Interviewer: What is the target, and where does the binder sit?

Designer: It is an AP2/ERF domain-containing protein from Oscillatoriales, possibly just one domain of it. The site consists mainly of strands and loops, mixing hydrophobic side chains with several positive ones.

Interviewer: The target sequence is: MSKEILITRGQVVIVDEQDYEELSKHKWYLIDGFAARTIKKDGKRTTVYMHRVIMDAPMGVSVYHINHNKLDNRRENLRLVKGSARMHRRPSVKHSSKYRGVYWCKDKRKWIAEIKVYKKQIRLGRFDVEKDAAVAYDEAARKYYGSLARTNFTMNNIEVVEDPSM

The starting design, an 87-residue helical minibinder, is: DEEELERIIKKFLKKFLKRYKDYYKEIKENPALAKFVLDRAADAFIKLYIKYVEEEGELDEDEVFEEIKKIQKIMERLFKKFLRELQ

Co-folded model of the target and the binder:
């Protein structure tokens, strides 16, 4: 038994009936594909995400959507995951590229492309040219995520994540 | 001051879109890509608004919500205008 809550941009979020009464006491907006609201905590504005409120997620614990619909906040679709740190990390140069999914491997002297699909890390290959690794990532992203893919380039080499610090 | 907000958003969006200038035709012709770029622009500005808007005393959550809703509407309108005016 589920109910819908209207949020901004003409979107609705799906919640369990048991959560509806408390959640609908507040107005929620769309940000990062999630339903969220702003509160003041310890003198500072803080963004509160509905899925985290539902699961009572403590700091350092992530909540993810099983069916990948960020607006489906039924508890059966939500899972707690402790994963603030990268698992099985190579401390070398994995953050040395401006392109998503691309890292310089100092030991191999190659650019590596990797993509994470449903909690699995898939190695896409090693490349002499950084942009070739980025293209390989984008092809995989479109294959696995279709129109929802967050790519470095679009269908015709549009760079999507040039400055992630924005 | 809504006119000032729109002026600030327009300046932000203009700067934000410069990084995509080689891909404007693709953005105009692909609605899914256009929506993706719009979403990133709107979300980026909202995060700045939340972080830097001064507030004394208790937070008026309804006012913040309405301002964010306004930002989203303005961003969408300006982005659509930008796409229509591309050559």
């Amino acid at each position: 038994m589920s109910k819908e809550i209207l949020i901004t941009r003409g979107q609705v979020v799906i919640v369990d009936e048991q959560d509806y009464e408390e959640l609908s006491k507040h107005k929620w907006y769309l940000i990062d594909g999630f339903a969220a609201r702003t509160i003041k905590k310890d003198g500072k504005r803080t963004t509160v995400y509905m899925h985290r409120v539902i699961m009572d997620a403590p700091m350092g614990v992530s909540v993810y959507h099983i069916n990948h619909n960020k607006l489906d906040n039924r508890r059966e679709n939500l899972r707690l995951v402790k994963g603030s740190a990268r698992m099985h990390r190579r401390p070398s140069v994995k953050h040395s590229s401006k392109y998503r999914g691309v890292y310089w491997c100092k030991d191999k002297r190659k650019w590596i492309a990797e993509i994470k699909v449903y909690k699995k890390q898939i190695r896409l290959g090693r490349f002499d040219v950084e942009k070739d690794a980025a293209v390989a990532y984008d092809e995989a992203a479109r294959k696995y995520y279709g129109s929802l893919a967050r790519t470095n380039f679009t269908m015709n080499n549009i760079e999507v994540v040039e400055d992630p610090s924005m | 001051d809504e006119e000032e907000l729109e002026r600030i958003i327009k300046k932000f969006l203009k700067k934000f879109l410069k990084r995509y200038k080689d891909y404007y035709k693709e953005i105009k012709e692909n609605p899914a890509l256009a929506k993706f770029v719009l979403d990133r622009a709107a979300d980026a500005f909202i995060k700045l608004y939340i972080k830097y808007v001064e507030e004394e005393g208790e937070l008026d959550e309804d006012e913040v919500f309405e301002e964010i809703k306004k930002i989203q509407k303005i961003m969408e309108r300006l982005f659509k205008k930008f796409l229509r005016e591309l050559q």

How are changes judged?

Designer: All structures, and all verdicts on binding, are computed rather than measured. Each design is compared with the template, the best so far.

Interviewer: Take D43N+L59E. Binder D43 touches target I31 and hydrogen-bonds to the backbone of D32, near its like charge. Loop residue L59 rests against target T38, I39, K40 and R45.

Designer: The modelled interface deteriorates. The pose shifts, N43 keeps only I31, and E59 has just a backbone hydrogen bond to R45. Lost contacts may outweigh any relief of repulsion.

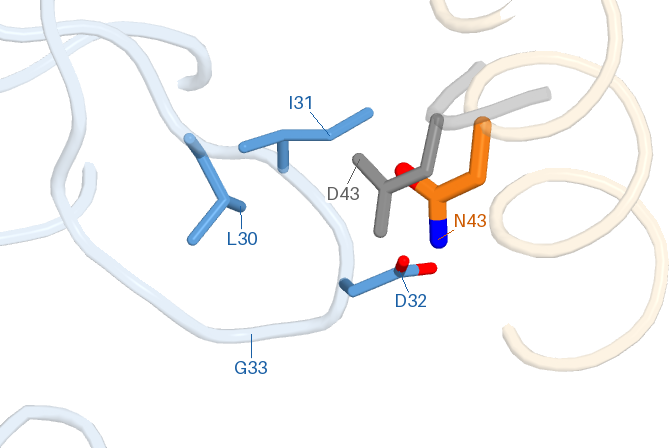
D43N near target I31 and D32, with the old side chain gray, the new one orange and target residues blue. These views use one predicted model apiece and draw its polar contacts as dashes; the discussion ignores those that don't recur across predictions.

Interviewer: What about E26N+D39E? Binder E26, in helix 2, has no steady contact, while D39, in helix 3, forms a salt bridge with target R9.

Designer: It scores below the template. In a different pose, N26 reaches target Y145 and L148, but E39 only grazes R9. Keeping the charge apparently does not guarantee the bridge.

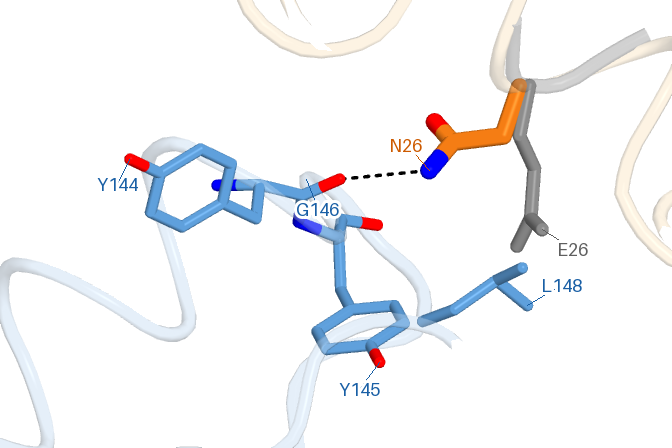
E26N near target Y145 and L148, with the old binder laid onto the new pose.

Interviewer: And D39N+R40K, changing that bridging aspartate and a neighbor with no steady contact?

Designer: This is expected to be a weaker binder. Neutral N39 hardly meets target R9, and K40 merely brushes target V161. Binder D43 takes over the bridge as the pose shifts. Both designs replacing D39 fall behind, suggesting it matters, though neither isolates it.

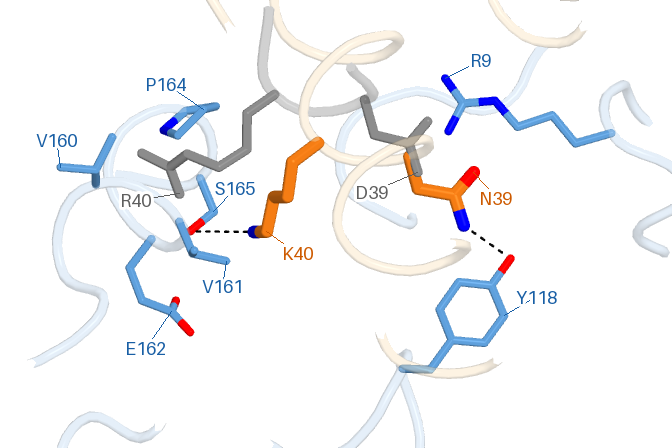
D39N+R40K near target R9 and V161.

Interviewer: Consider Y23H+E54D, both in loops. Y23 skims target F153 and N156, and E54 skims R45.

Designer: The modelled interface improves, making this the template. H23 lies against target M155, and D54 forms a salt bridge with R45. The pose shifts, with binder E55 losing its R45 bridge and L59 trading side-chain contacts for a backbone hydrogen bond to R45. Firmer contacts at either substituted position could explain the gain.

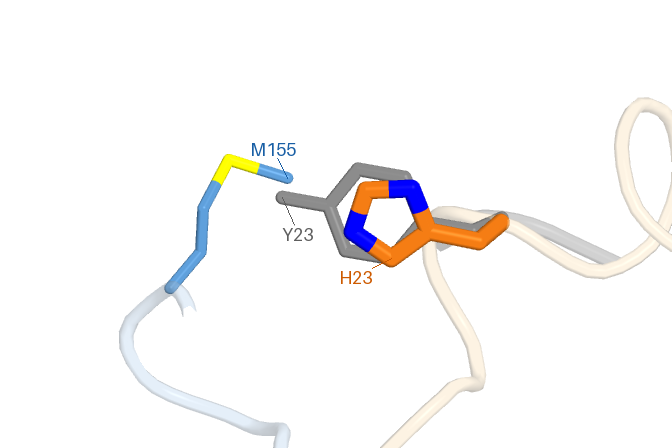
Y23H beside target M155, with the old binder laid onto the new pose.

Interviewer: How does K35E+D62E fare? K35, in helix 3, has no steady partner, and D62, in helix 4, grazes target K27.

Designer: The prediction is essentially level, so the template stays. E35 bridges to target R9 and E62 to K27 in a shifted pose. Exposed salt bridges may barely repay the cost of displacing water.

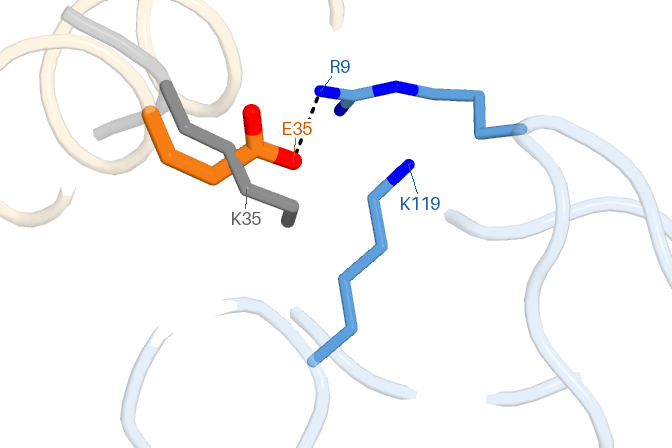
K35E near target R9 and K119.

Interviewer: Then A42I+E61D? A42, in helix 3, lacks steady contact. E61, in helix 4, bridges to target R37 and touches T38.

Designer: It comes out ahead in the prediction and becomes the template. I42 leans against target R9, and the shorter D61 bridges to both R37 and R45. The pose shifts, bringing binder I50 to T38 and E76 to R9. Added packing and a carboxylate shared between arginines are both plausible reasons.

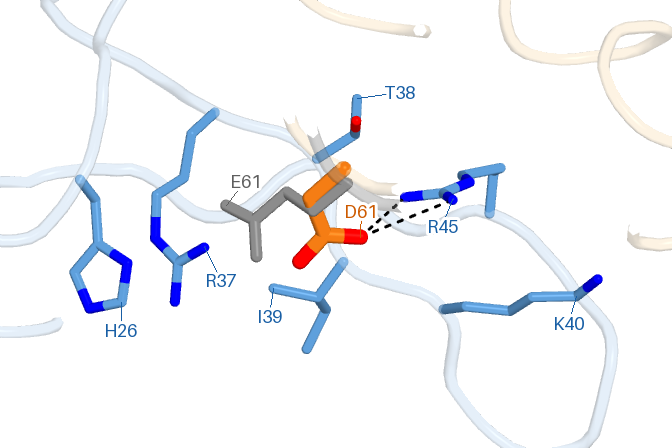
E61D among target R37, T38 and R45.

Interviewer: What of R19G+L33F? R19, in helix 1, has no steady contact, and L33, in helix 3, sits against target Y145.

Designer: Predicted binding is about unchanged, and neither is kept. G19 stays out of contact and F33 still meets Y145, so the ring seems to do leucine's job.

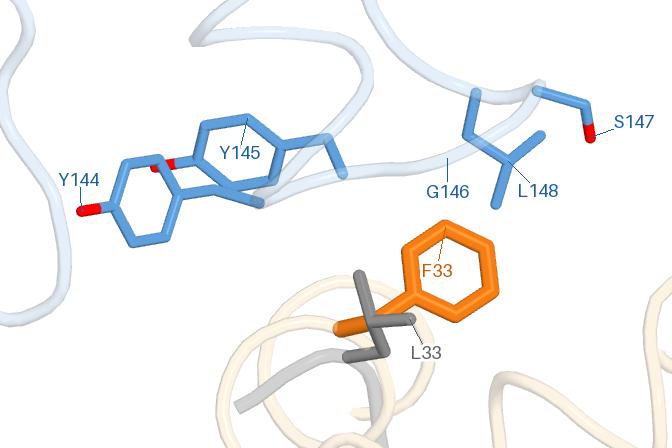
L33F beside target Y145 and L148.

Interviewer: Take F16L+I42W. F16, in helix 1, has no steady hold on the target, while I42 touches target R9.

Designer: It scores far below the template, and the binder cannot be placed reliably. Tryptophan may be too bulky beside R9, or losing phenylalanine may disturb the binder's own fold.

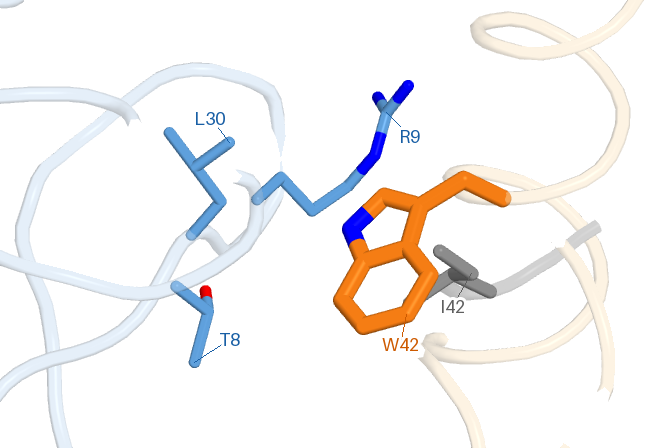
I42W near target T8, R9 and L30.

Interviewer: And K69R+Q72N, in helix 4? K69 touches target T8. Q72 hydrogen-bonds to T8 and the L30 backbone, and lies along R9.

Designer: The pair is predicted to weaken binding sharply. R69 only brushes T8, and N72 has just a hydrogen bond to R9. The pose shifts, and binder E66 and E76 lose their salt bridges. Asparagine may be too short to span glutamine's partners.

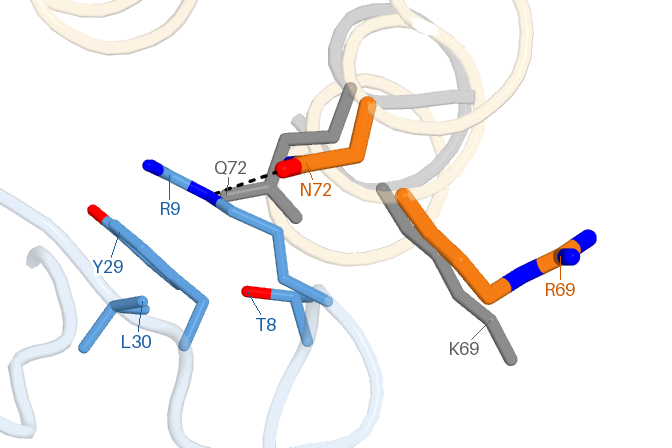
K69R+Q72N near target T8, R9 and L30.

Interviewer: What happens with L33V+L59M? L33 contacts target Y145, and L59's backbone bonds to target R45.

Designer: The design comes out behind in the prediction. V33 touches L148 instead, M59 keeps the backbone bond, and binder V64 loses R45. Valine may be too small to reach Y145, as leucine and phenylalanine do.

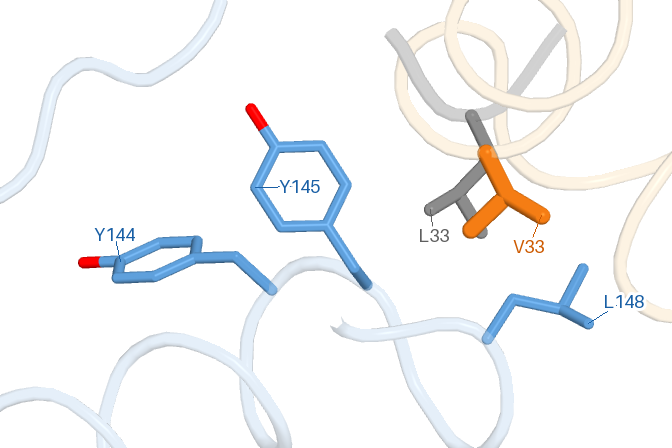
L33V near target Y145 and L148.

Interviewer: How about D43G+Q72R? D43 meets target I31 and D32, while Q72 engages T8, R9 and L30.

Designer: This is expected to be a much weaker binder, with no trustworthy placement. Glycine removes a contacting side chain and can loosen a helix, while arginine puts positive charge near target R9. Either could be responsible.

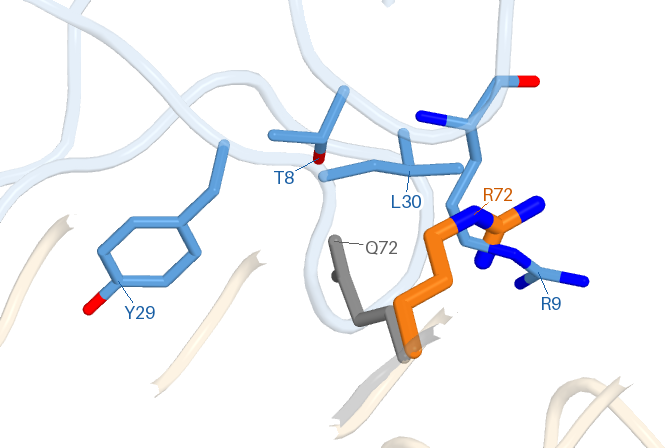
Q72R near target T8, R9 and L30, with the variant laid onto the earlier design's pose.

Interviewer: Consider H23N+R40D. In this template H23 rests on target L148, and binder R40 has no steady partner.

Designer: It scores about even, leaving the template in place. Neither new residue makes steady contact, so histidine's contact with L148 appears dispensable.

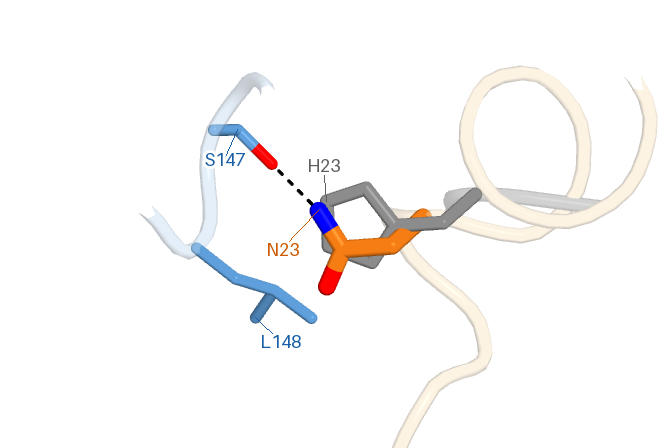
H23N near target S147 and L148.

Interviewer: And I50Q+G57N? I50, in helix 3, touches target T38, and the backbone of loop residue G57 bonds to target K40.

Designer: The modelled interface deteriorates. In a shifted pose, Q50 hydrogen-bonds to target Y29, T38 and T47, and N57 adds a side-chain bond to K40. These bonds may not repay desolvation, or the loop may need glycine's flexibility.

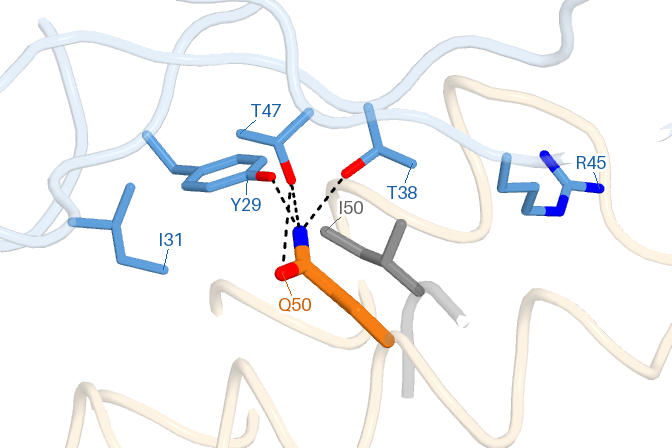
I50Q among target Y29, T38 and T47.

Interviewer: What about A32G+L59P? A32, in helix 3, has no steady contact, and L59 has its backbone bond to target R45.

Designer: Predicted binding holds steady, and the template stays. G32 remains out of contact and P59 preserves the bond, presumably through its carbonyl. Binder I50 loses T38 and V64 loses R45, so neither contact looks essential.

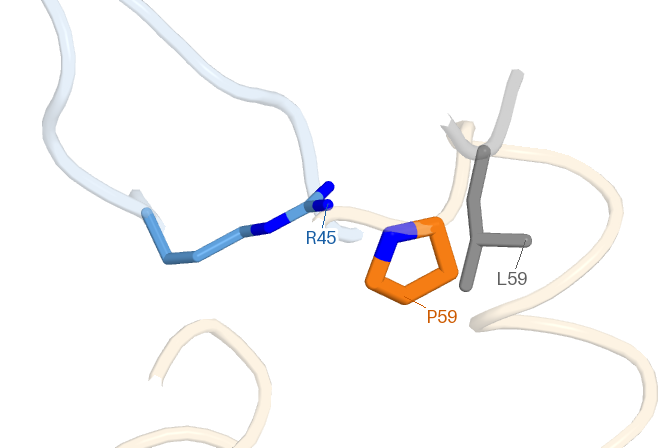
L59P beside target R45.

Interviewer: Then I50K+I68M? I50 touches target T38, and I68, in helix 4, lies against target Y29.

Designer: These are predicted to weaken binding. M68 keeps Y29, while K50 meets target R45 and hydrogen-bonds to T47. The pose shifts, and binder L59, D61 and V64 lose their contacts with R45. Lysine's charge beside that arginine may be the cause.

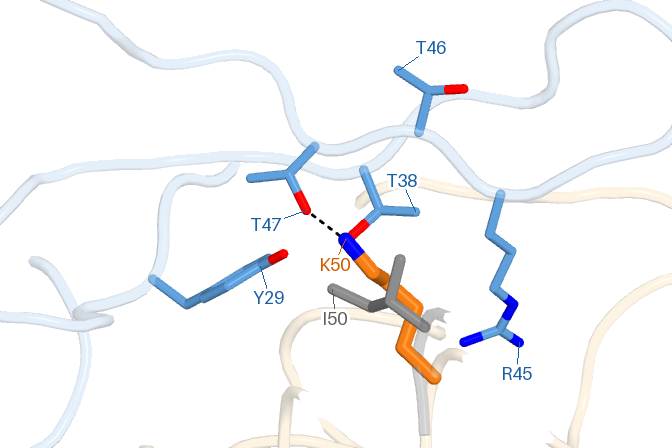
I50K near target T38, R45 and T47.

Interviewer: Which design is best overall?

Designer: The one carrying Y23H+E54D+A42I+E61D. It scores above the start with a confidently predicted interface, although D54's bridge to target R45 does not persist. Its sequence is: DEEELERIIKKFLKKFLKRYKDHYKEIKENPALAKFVLDRAIDAFIKLYIKYVDEEGELDDDEVFEEIKKIQKIMERLFKKFLRELQ

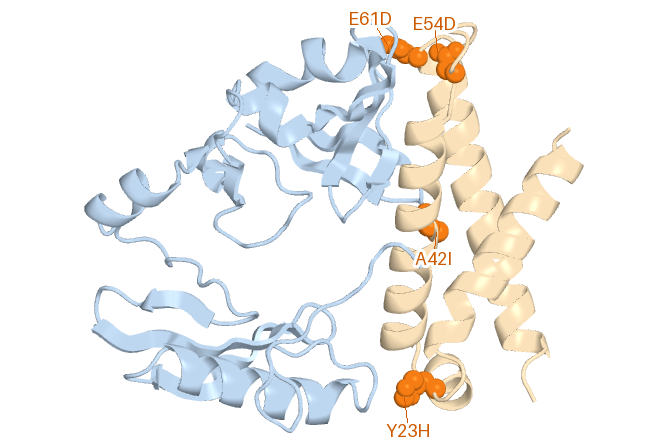
The final complex, target pale blue and binder pale orange, with side chains that differ from the start as orange spheres.

Interviewer: What does this target want from a binder?

Designer: The predictions favor acids facing its arginines: binder D39 at target R9, and D61 at R37 and R45. They favor keeping Q72 for target T8 and the L30 backbone, and D43 for the D32 backbone. Hydrophobic contact comes from binder I42 at R9, I46 at I31, F65 and I68 at Y29, and leucine or phenylalanine at 33 against Y145.

They disfavor great bulk at binder position 42, a small residue at 33, polar or positive side chains at 50, and replacing Q72. Since substitutions come in pairs, each preference is an inference, and extra salt bridges or hydrogen bonds do not by themselves ensure stronger predicted binding.